# Reading a minibinder interface, substitution by substitution

The target is a scytalone dehydratase-like domain-containing protein from Aspergillus, possibly just one domain of it.

Target sequence: MTTHPNILECQNLLYEWAESMDTKSWSKLQTILAPTISIDYTAIGWPKALTIPSTRFVENISKPTLLGNPEIQTQHFLGGCKWTVISETCIRVVVQLVAAHQRVSEEGDGRGVVGKQMFGRGVDRMELVWVDGGWKIAGLCVEVLWVEGDMQGIFGGAKL

The starting design is a 64-residue minibinder with three helices.

Starting sequence: STEMVDLDDFFLEMAEEYKKKLLAAPLSERPAIIRRMKMALFMAGEPDKVIQVLREVKAEDAKR

Here is the predicted structure of the unmutated complex.
Amino acid sequence: MTTHPNILECQNLLYEWAESMDTKSWSKLQTILAPTISIDYTAIGWPKALTIPSTRFVENISKPTLLGNPEIQTQHFLGGCKWTVISETCIRVVVQLVAAHQRVSEEGDGRGVVGKQMFGRGVDRMELVWVDGGWKIAGLCVEVLWVEGDMQGIFGGAKL
Amino acid sequence: STEMVDLDDFFLEMAEEYKKKLLAAPLSERPAIIRRMKMALFMAGEPDKVIQVLREVKAEDAKR
């Protein structure tokens, strides 16, 4: 495998990221993240940006009170991408994103009645790096244009 | 050790800081602080504490 930038491979990483989140495939998500990841989710309410082992990020978002909750269905819809090649081992991308969330009933086939909904609309800024023989996601930053719906209804726990 | 980040502790500490800011803030600023406090508790895996913290703030306001 060469180390030359390959935008197609990096674009596939973005789709794998969205798919892993939406199917709750946490082991897959772990394989596409660099060992250390920089995360700036302050636009969605994180207190500050962090640089942490990616295992800690996956462990956090997969909590049964967060995206590990089977009653929370998501669709991370990716739109157009703007790619910037920084070096042979580093690519940055700005991707249009709608992060759709809904609560669903726990029906056997996953086709639930639609409950509370929330849509985050904005862009993701990602940094992708060549490490350990492959392209990996090493930076995530979200910018929110607006939010529709009920964040408390999605994440606020059973007493809502 | 020092490289390890306990994210649960990080988010719980930030939620406590937001609770203190909430108590000191004018009413017009409170919705934004509440949103950040809620997110910290969600990320800590403690969404049920949101109601508890808001009840404590209401009780403290009643004393002032």
């Amino acid at each position: 495998m060469t180390t030359h930038p390959n935008i197609l491979e990096c674009q596939n990483l973005l789709y794998e990221w969205a798919e892993s989140m939406d199917t709750k495939s946490w082991s897959k998500l772990q394989t596409i993240l660099a060992p250390t990841i920089s995360i700036d989710y302050t636009a969605i309410g994180w207190p500050k940006a962090l640089t942490i082992p990616s295992t800690r990020f996956v462990e956090n978002i997969s909590k049964p009170t967060l995206l590990g909750n089977p009653e929370i269905q998501t669709q991370h819809f990716l739109g157009g991408c703007k790619w910037t090649v920084i070096s042979e081992t580093c690519i940055r991308v700005v991707v249009q994103l709608v992060a759709a969330h809904q609560r669903v009933s726990e029906e056997g086939d996953g086709r639930g009645v639609v409950g509370k909904q929330m849509f985050g609309r904005g862009v993701d800024r990602m940094e992708l790096v060549w490490v350990d023989g492959g392209w990996k996601i090493a930076g995530l930053c979200v910018e929110v244009l607006w939010v529709e719906g009920d964040m408390q209804g999605i994440f606020g726990g059973a007493k809502l | 050790s020092t490289e390890m980040v306990d994210l649960d502790d990080f988010f719980l500490e930030m939620a406590e800081e937001y609770k203190k800011k909430l108590l000191a803030a004018p009413l017009s600023e409170r919705p934004a602080i509440i949103r950040r406090m809620k997110m910290a508790l969600f990320m800590a895996g403690e969404p049920d504490k949101v109601i508890q913290v808001l009840r404590e703030v209401k009780a403290e306001d009643a004393k002032r």

The site on the target includes a loop from Thr42 to Lys48, strand residues Leu50 and Ile52, a stretch from Arg56 to Leu66, and a patch from Met151 to Gly157.

All structures and outcomes here come from computation, not experiment. Each variant is made from and compared with the template, the best design so far.

## Met39Gln

The binder's Met39, in helix 2, rests against the target's Ile44, Gly45 and Trp46. Can polar glutamine take its place?

Result: The substitution is predicted to be damaging. Gln39 touches only the target's Met151, suggesting that an amide suits this greasy surface poorly.

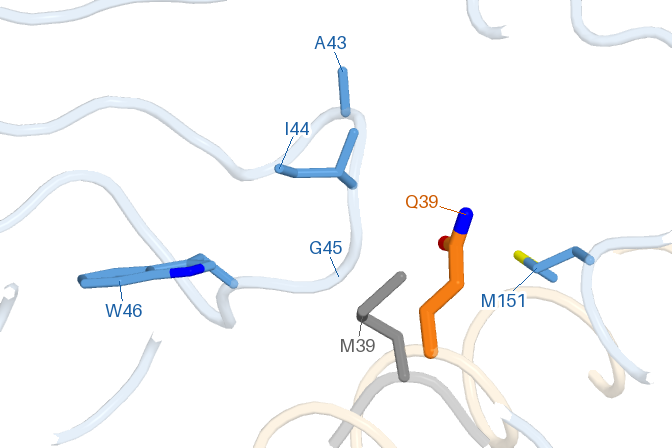
Met39Gln near the target's Ile44, Trp46 and Met151, with the old side chain gray, the new one orange and target residues blue. The close-ups each come from a single predicted structure, whose polar contacts are dashed; the description keeps to bonds found in a majority of the models.

## Phe11Tyr

In binder helix 1, Phe11 lies against the target's Trp46 and Pro47. What does adding a hydroxyl do?

Result: This is predicted to destabilize the complex. The binder shifts, and Tyr11 keeps Pro47 but loses Trp46, perhaps because the hydroxyl is awkward to bury.

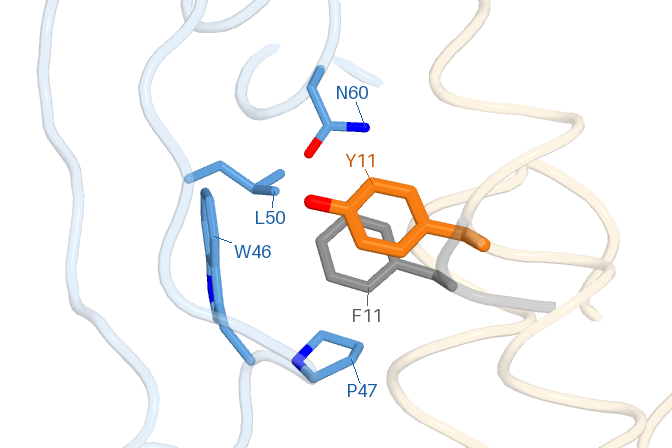
Phe11Tyr with the target's Trp46, Pro47, Leu50 and Asn60.

## Asp8Lys

Asp8, in binder helix 1, forms a salt bridge with the target's Lys63. What follows from reversing its charge?

Result: The reversal is predicted to be severely damaging. No reliable pose emerges, so the new contacts are unknown, but repulsion between the two lysines is a plausible cause.

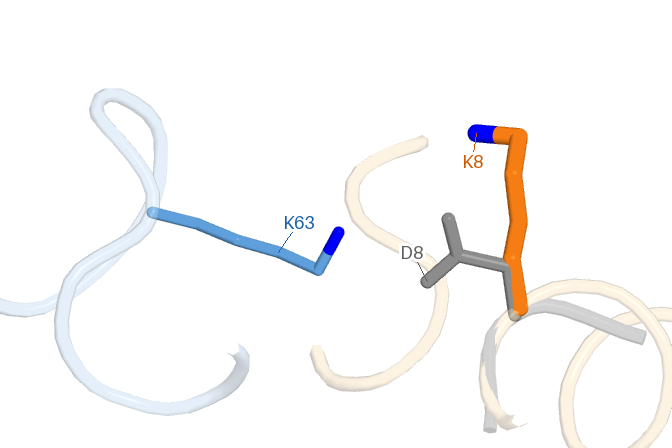
Asp8Lys, overlaid on the earlier pose, with the target's Lys63.

## Phe42Tyr

The binder's Phe42, in helix 2, covers the target's Met151, Gln152, Phe155 and Gly156. How does a hydroxyl fare here?

Result: It is predicted to be advantageous, and this variant becomes the template. Tyr42 keeps all but Gln152. Elsewhere, binder Arg36 reaches the target's Gly45, and binder Ala44 gains a backbone hydrogen bond to the target's Lys63. A polar tip may suit this patch, though no new bond from the hydroxyl appears.

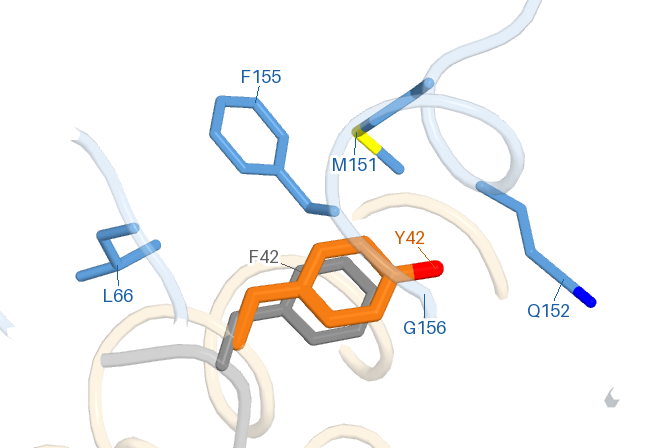
Phe42Tyr with the target's Met151, Gln152, Phe155 and Gly156.

## Ala40Gly

Ala40, in binder helix 2, has no consistent contact with the target. Does removing its methyl group matter?

Result: The removal is predicted to stabilize the complex, and this variant is the new template. The pose shifts, and the Gly40 backbone hydrogen-bonds to the target's Ile44 backbone and to its Trp46. Glycine usually costs helix stability, but here it probably lets the loop come closer. Binder Arg36 gains a hydrogen bond to the target's Thr42 backbone, while the binder's Asp8 salt bridge and some Leu7 packing are lost.

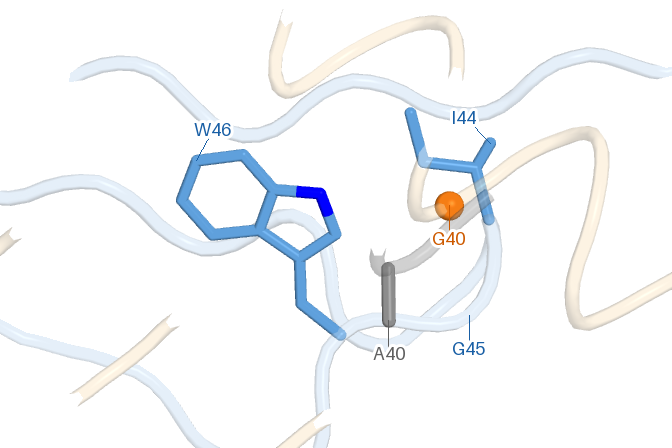
Ala40Gly, with the old binder overlaid on the new pose, beside the target's Ile44, Gly45 and Trp46.

## Ala44Asn

Ending binder helix 2, Ala44 touches the target's Trp46, and its backbone hydrogen-bonds to the target's Asn60 and Lys63. What does a larger, polar side chain bring?

Result: Asparagine is predicted to be damaging. It keeps these partners and reaches the target's Tyr41, but binder Arg36 and Lys38 each lose a hydrogen bond. The extra bulk may nudge the helix out of place.

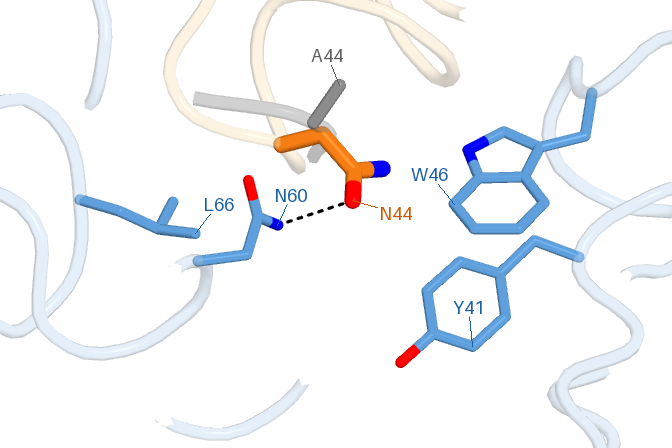
Ala44Asn with the target's Tyr41, Trp46, Asn60 and Leu66.

## Phe10Met

The binder's Phe10, in helix 1, sits against the target's Trp46, Pro47, Lys48 and Leu50. Can a flexible hydrophobic chain replace the ring?

Result: Methionine is predicted to destabilize the complex. It loses Lys48 while retaining the others, so the ring's broad face seems to matter.

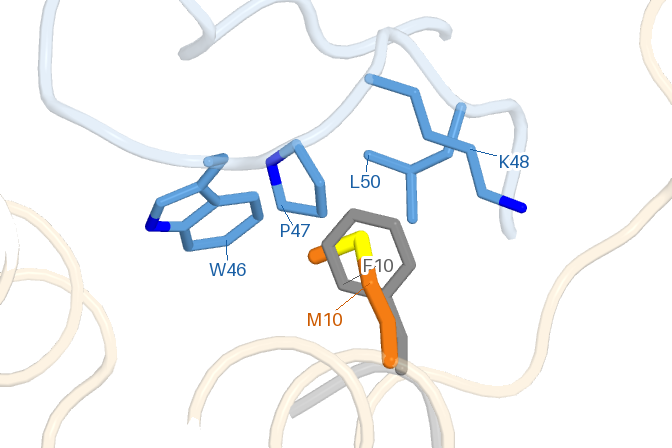
Phe10Met with the target's Trp46, Pro47, Lys48 and Leu50.

## Phe10Ile

The template still has Phe10 on those four target residues. What about branched isoleucine?

Result: This substitution is also predicted to be damaging. Ile10 reaches only the target's Pro47 and Leu50. Hydrophobicity alone is apparently insufficient without the ring's shape and reach.

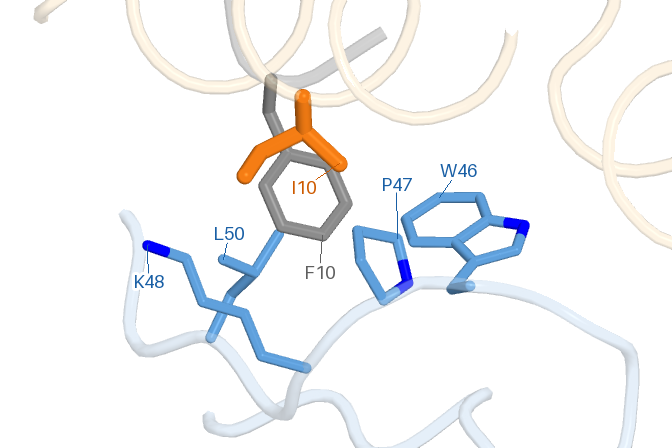
Phe10Ile with the target's Trp46, Pro47, Lys48 and Leu50.

## Ala44Tyr

Binder Ala44 lies beside the target's Trp46, Asn60 and Lys63. How does an aromatic ring fare in its place?

Result: Tyrosine is predicted to destabilize the complex strongly. It adds contacts with the target's Tyr41 and Ile44, but the backbone bond to Asn60 disappears, and binder Phe11 and Met43 lose packing. Together with asparagine, this suggests a cramped spot where added contacts cannot pay for bulk.

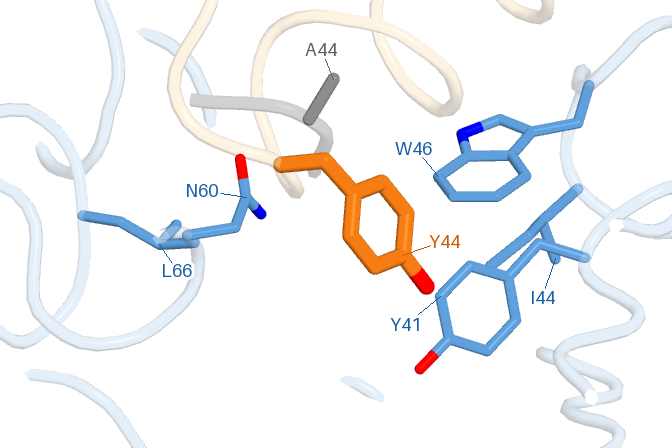
Ala44Tyr with the target's Tyr41, Ile44, Trp46 and Asn60.

## Glu17Phe

Glu17, in binder helix 1, only grazes the target's Pro47. What does phenylalanine make of this position?

Result: It is predicted to be tolerated, without advantage, so the template stays. Phe17 settles against that proline, but the contact is probably too peripheral to count.

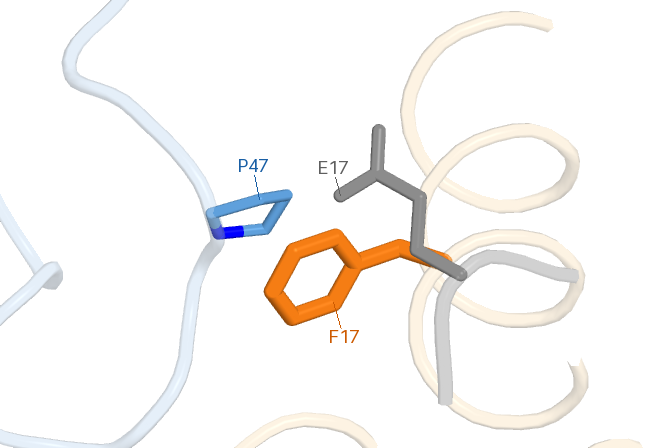
Glu17Phe with the target's Pro47.

## Arg36Leu

In binder helix 2, Arg36 hydrogen-bonds to the backbone of the target's Thr42 and Ala43 and touches its Gly45. What happens with leucine, whose side chain cannot form such bonds?

Result: The predicted effect is neutral, and the template is unchanged. Leu36 lies against the target's Ile44 and Gly45, so hydrophobic packing may offset the lost bonds.

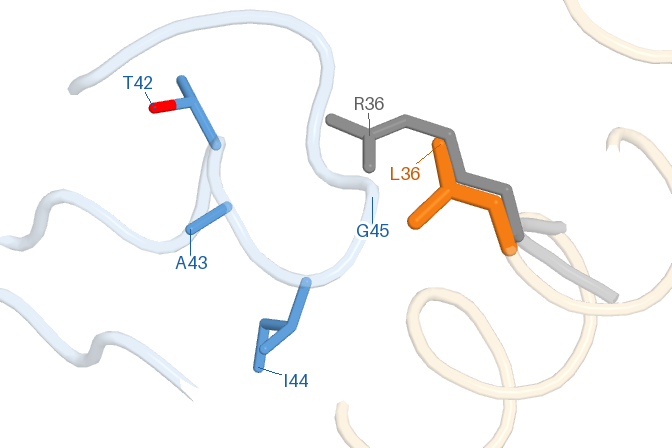
Arg36Leu with the target's Thr42, Ala43, Ile44 and Gly45.

## Thr2Asn

Thr2, in the binder's opening loop, makes no lasting target contact. Does asparagine change anything?

Result: The swap is predicted to be tolerated, but is not carried forward. Asn2 also stays clear of the target, which likely explains the indifference.

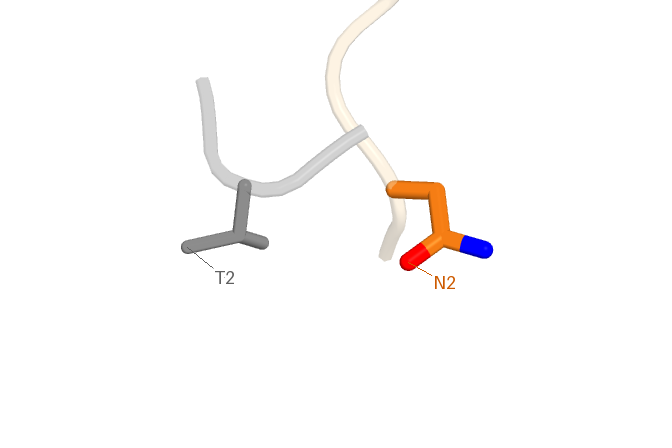
Thr2Asn, with the old binder overlaid on the new pose and no target residue close enough to draw.

## Arg55Lys

Arg55, in binder helix 3, has no regular partner on the target. What comes of exchanging one positive residue for another?

Result: No real change is predicted, and the template stands. Lys55 preserves the charge and likewise finds no partner.

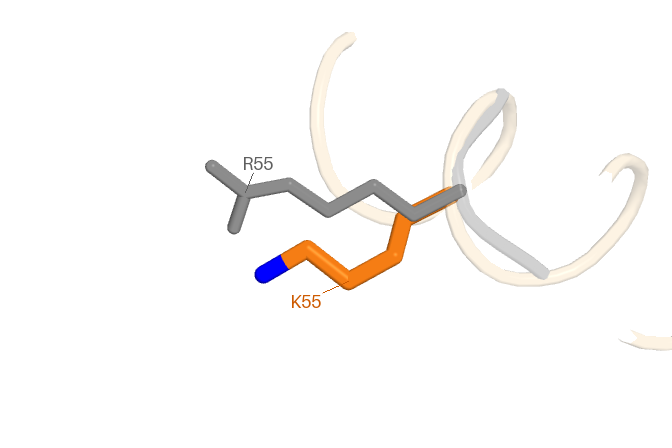
Arg55Lys, with no target residue near enough to show.

## Lys38Gln

The binder's Lys38, in helix 2, hydrogen-bonds to the target's Gln152. Can uncharged glutamine stand in?

Result: Glutamine is predicted to be tolerated, though the template keeps lysine. Gln38 merely brushes the target's Met151 and Gln152, so the original bond probably contributes little.

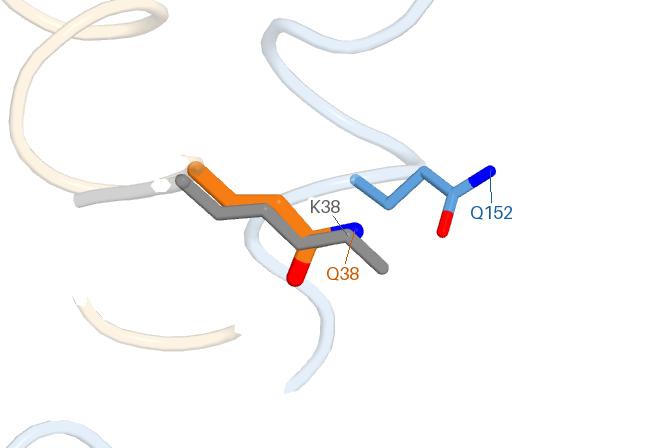
Lys38Gln with the target's Gln152.

## Leu12Asp

Leu12, in binder helix 1, has no stable contact with the target. How does a negative charge fare here?

Result: The prediction is essentially unchanged, as is the template. Asp12 also remains off the interface, which presumably makes even this sharp chemical change unimportant.

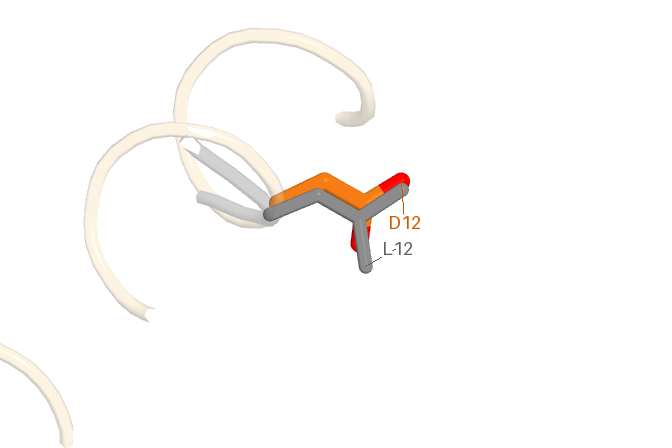
Leu12Asp, with no target residue in drawing range.

## Tyr42Trp

In the current template, binder Tyr42 contacts the target's Met151, Gln152, Phe155 and Gly156. What does a larger ring system do?

Result: Tryptophan is predicted to be tolerated, and does not displace the template. It covers the same four residues, while binder Lys38 loses its bond to Gln152. The patch seems to allow bulk without rewarding it.

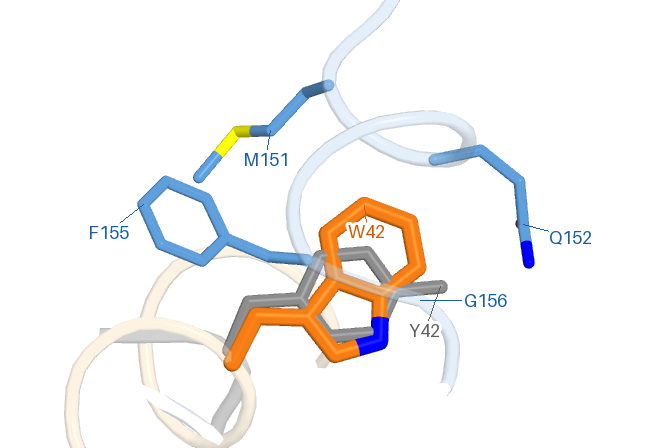
Tyr42Trp with the target's Met151, Gln152, Phe155 and Gly156.

## Pro47Ser

The binder's own Pro47, starting helix 3, touches the target's Thr65 and Gly156. What if it becomes serine?

Result: The complex is predicted to be about as stable, so the template remains. Ser47 keeps only Gly156, suggesting that the Thr65 contact is dispensable.

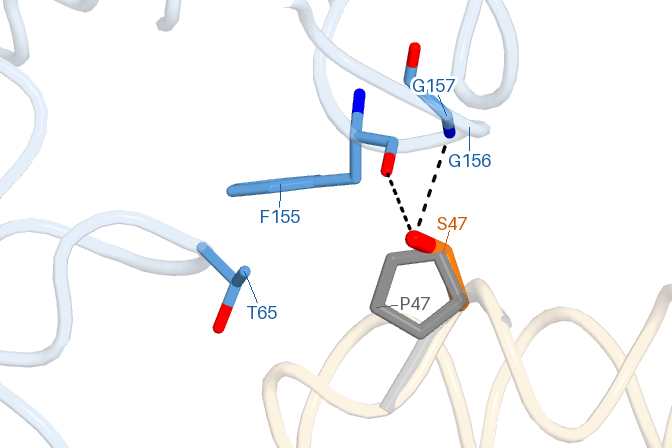
Pro47Ser with the target's Thr65, Phe155, Gly156 and Gly157.

## Met39Phe

Binder Met39 now lies against the target's Ile44 and Met151. How does an aromatic side chain compare?

Result: Phenylalanine is predicted to be tolerated, with no gain over the template. It keeps both contacts and adds the target's Val144 and Val147. Given the earlier glutamine variant, hydrophobic character seems to matter more here than exact shape.

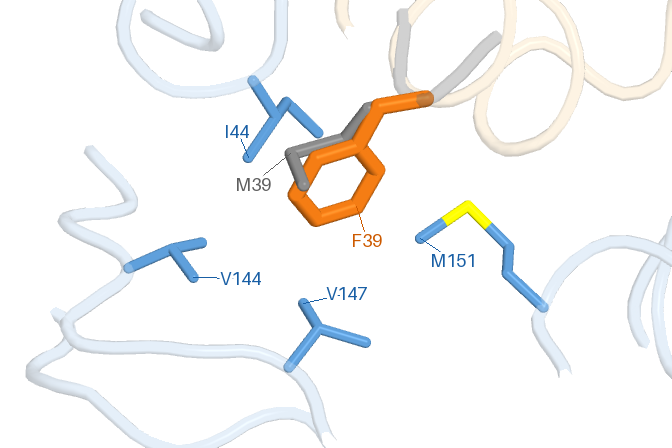
Met39Phe with the target's Ile44, Val144, Val147 and Met151.

## Tyr42Glu

Binder Tyr42 spans the target's Met151, Gln152, Phe155 and Gly156. What happens when an acid replaces the ring?

Result: Glutamate is predicted to be tolerated, and the template is retained. Glu42 touches only Phe155 and Gly156, while binder Met43 picks up Met151, perhaps compensating. A ring is evidently optional in this template, and the contacts leave tyrosine's earlier advantage largely unexplained.

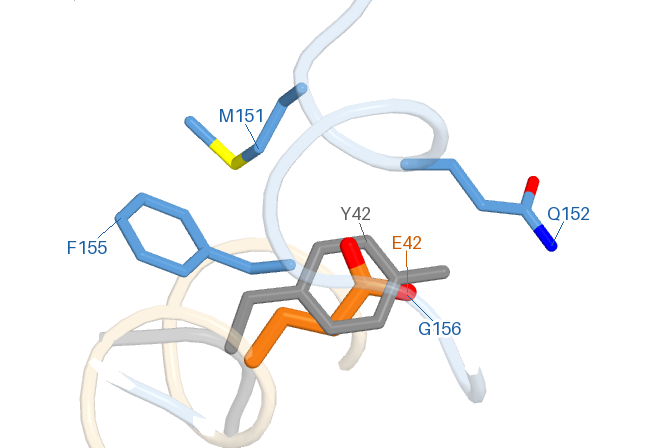
Tyr42Glu with the target's Met151, Gln152, Phe155 and Gly156.

## The final design

The best design carries Ala40Gly + Phe42Tyr. It is predicted to form a far more stable complex than the starting design, and its interface is modelled with confidence.

Final sequence: STEMVDLDDFFLEMAEEYKKKLLAAPLSERPAIIRRMKMGLYMAGEPDKVIQVLREVKAEDAKR

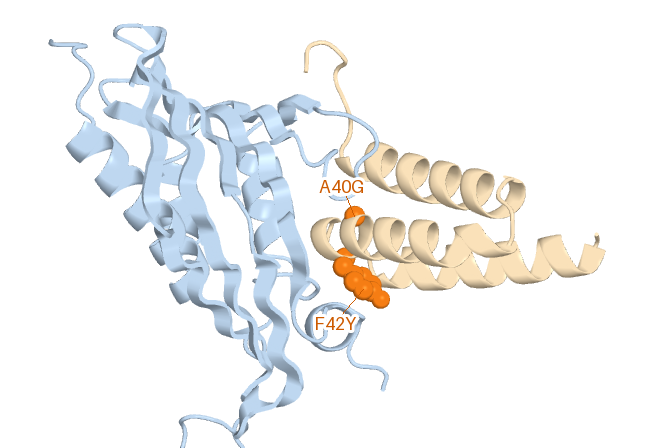
The final complex, with the target pale blue, the binder pale orange and side chains that differ from the start as orange spheres.

## What this target wants from a binder

The predictions favor nonpolar packing around the target's Ile44, Trp46 and Pro47. On the binder, that means phenylalanine at 10, phenylalanine over tyrosine at 11, and a hydrophobic residue such as methionine or phenylalanine at 39.

They also favor a close approach by binder helix 2, with glycine at 40 and alanine at 44, both hydrogen-bonding through the backbone. At binder position 42, facing the target's Met151 to Gly156, tyrosine is preferred to phenylalanine, and tryptophan or glutamate does about as well as tyrosine in the final pose. Binder positions 2, 12, 17, 36, 38, 47 and 55 each accept the one substitution tried.

The predictions argue against bulk at binder position 44, glutamine at 39, and methionine or isoleucine at 10. Positive charge facing the target's Lys63 also looks risky: lysine at binder position 8 is predicted to be severely damaging in the starting design, and in the final one, binder Glu46 supplies the acidic partner for Lys63.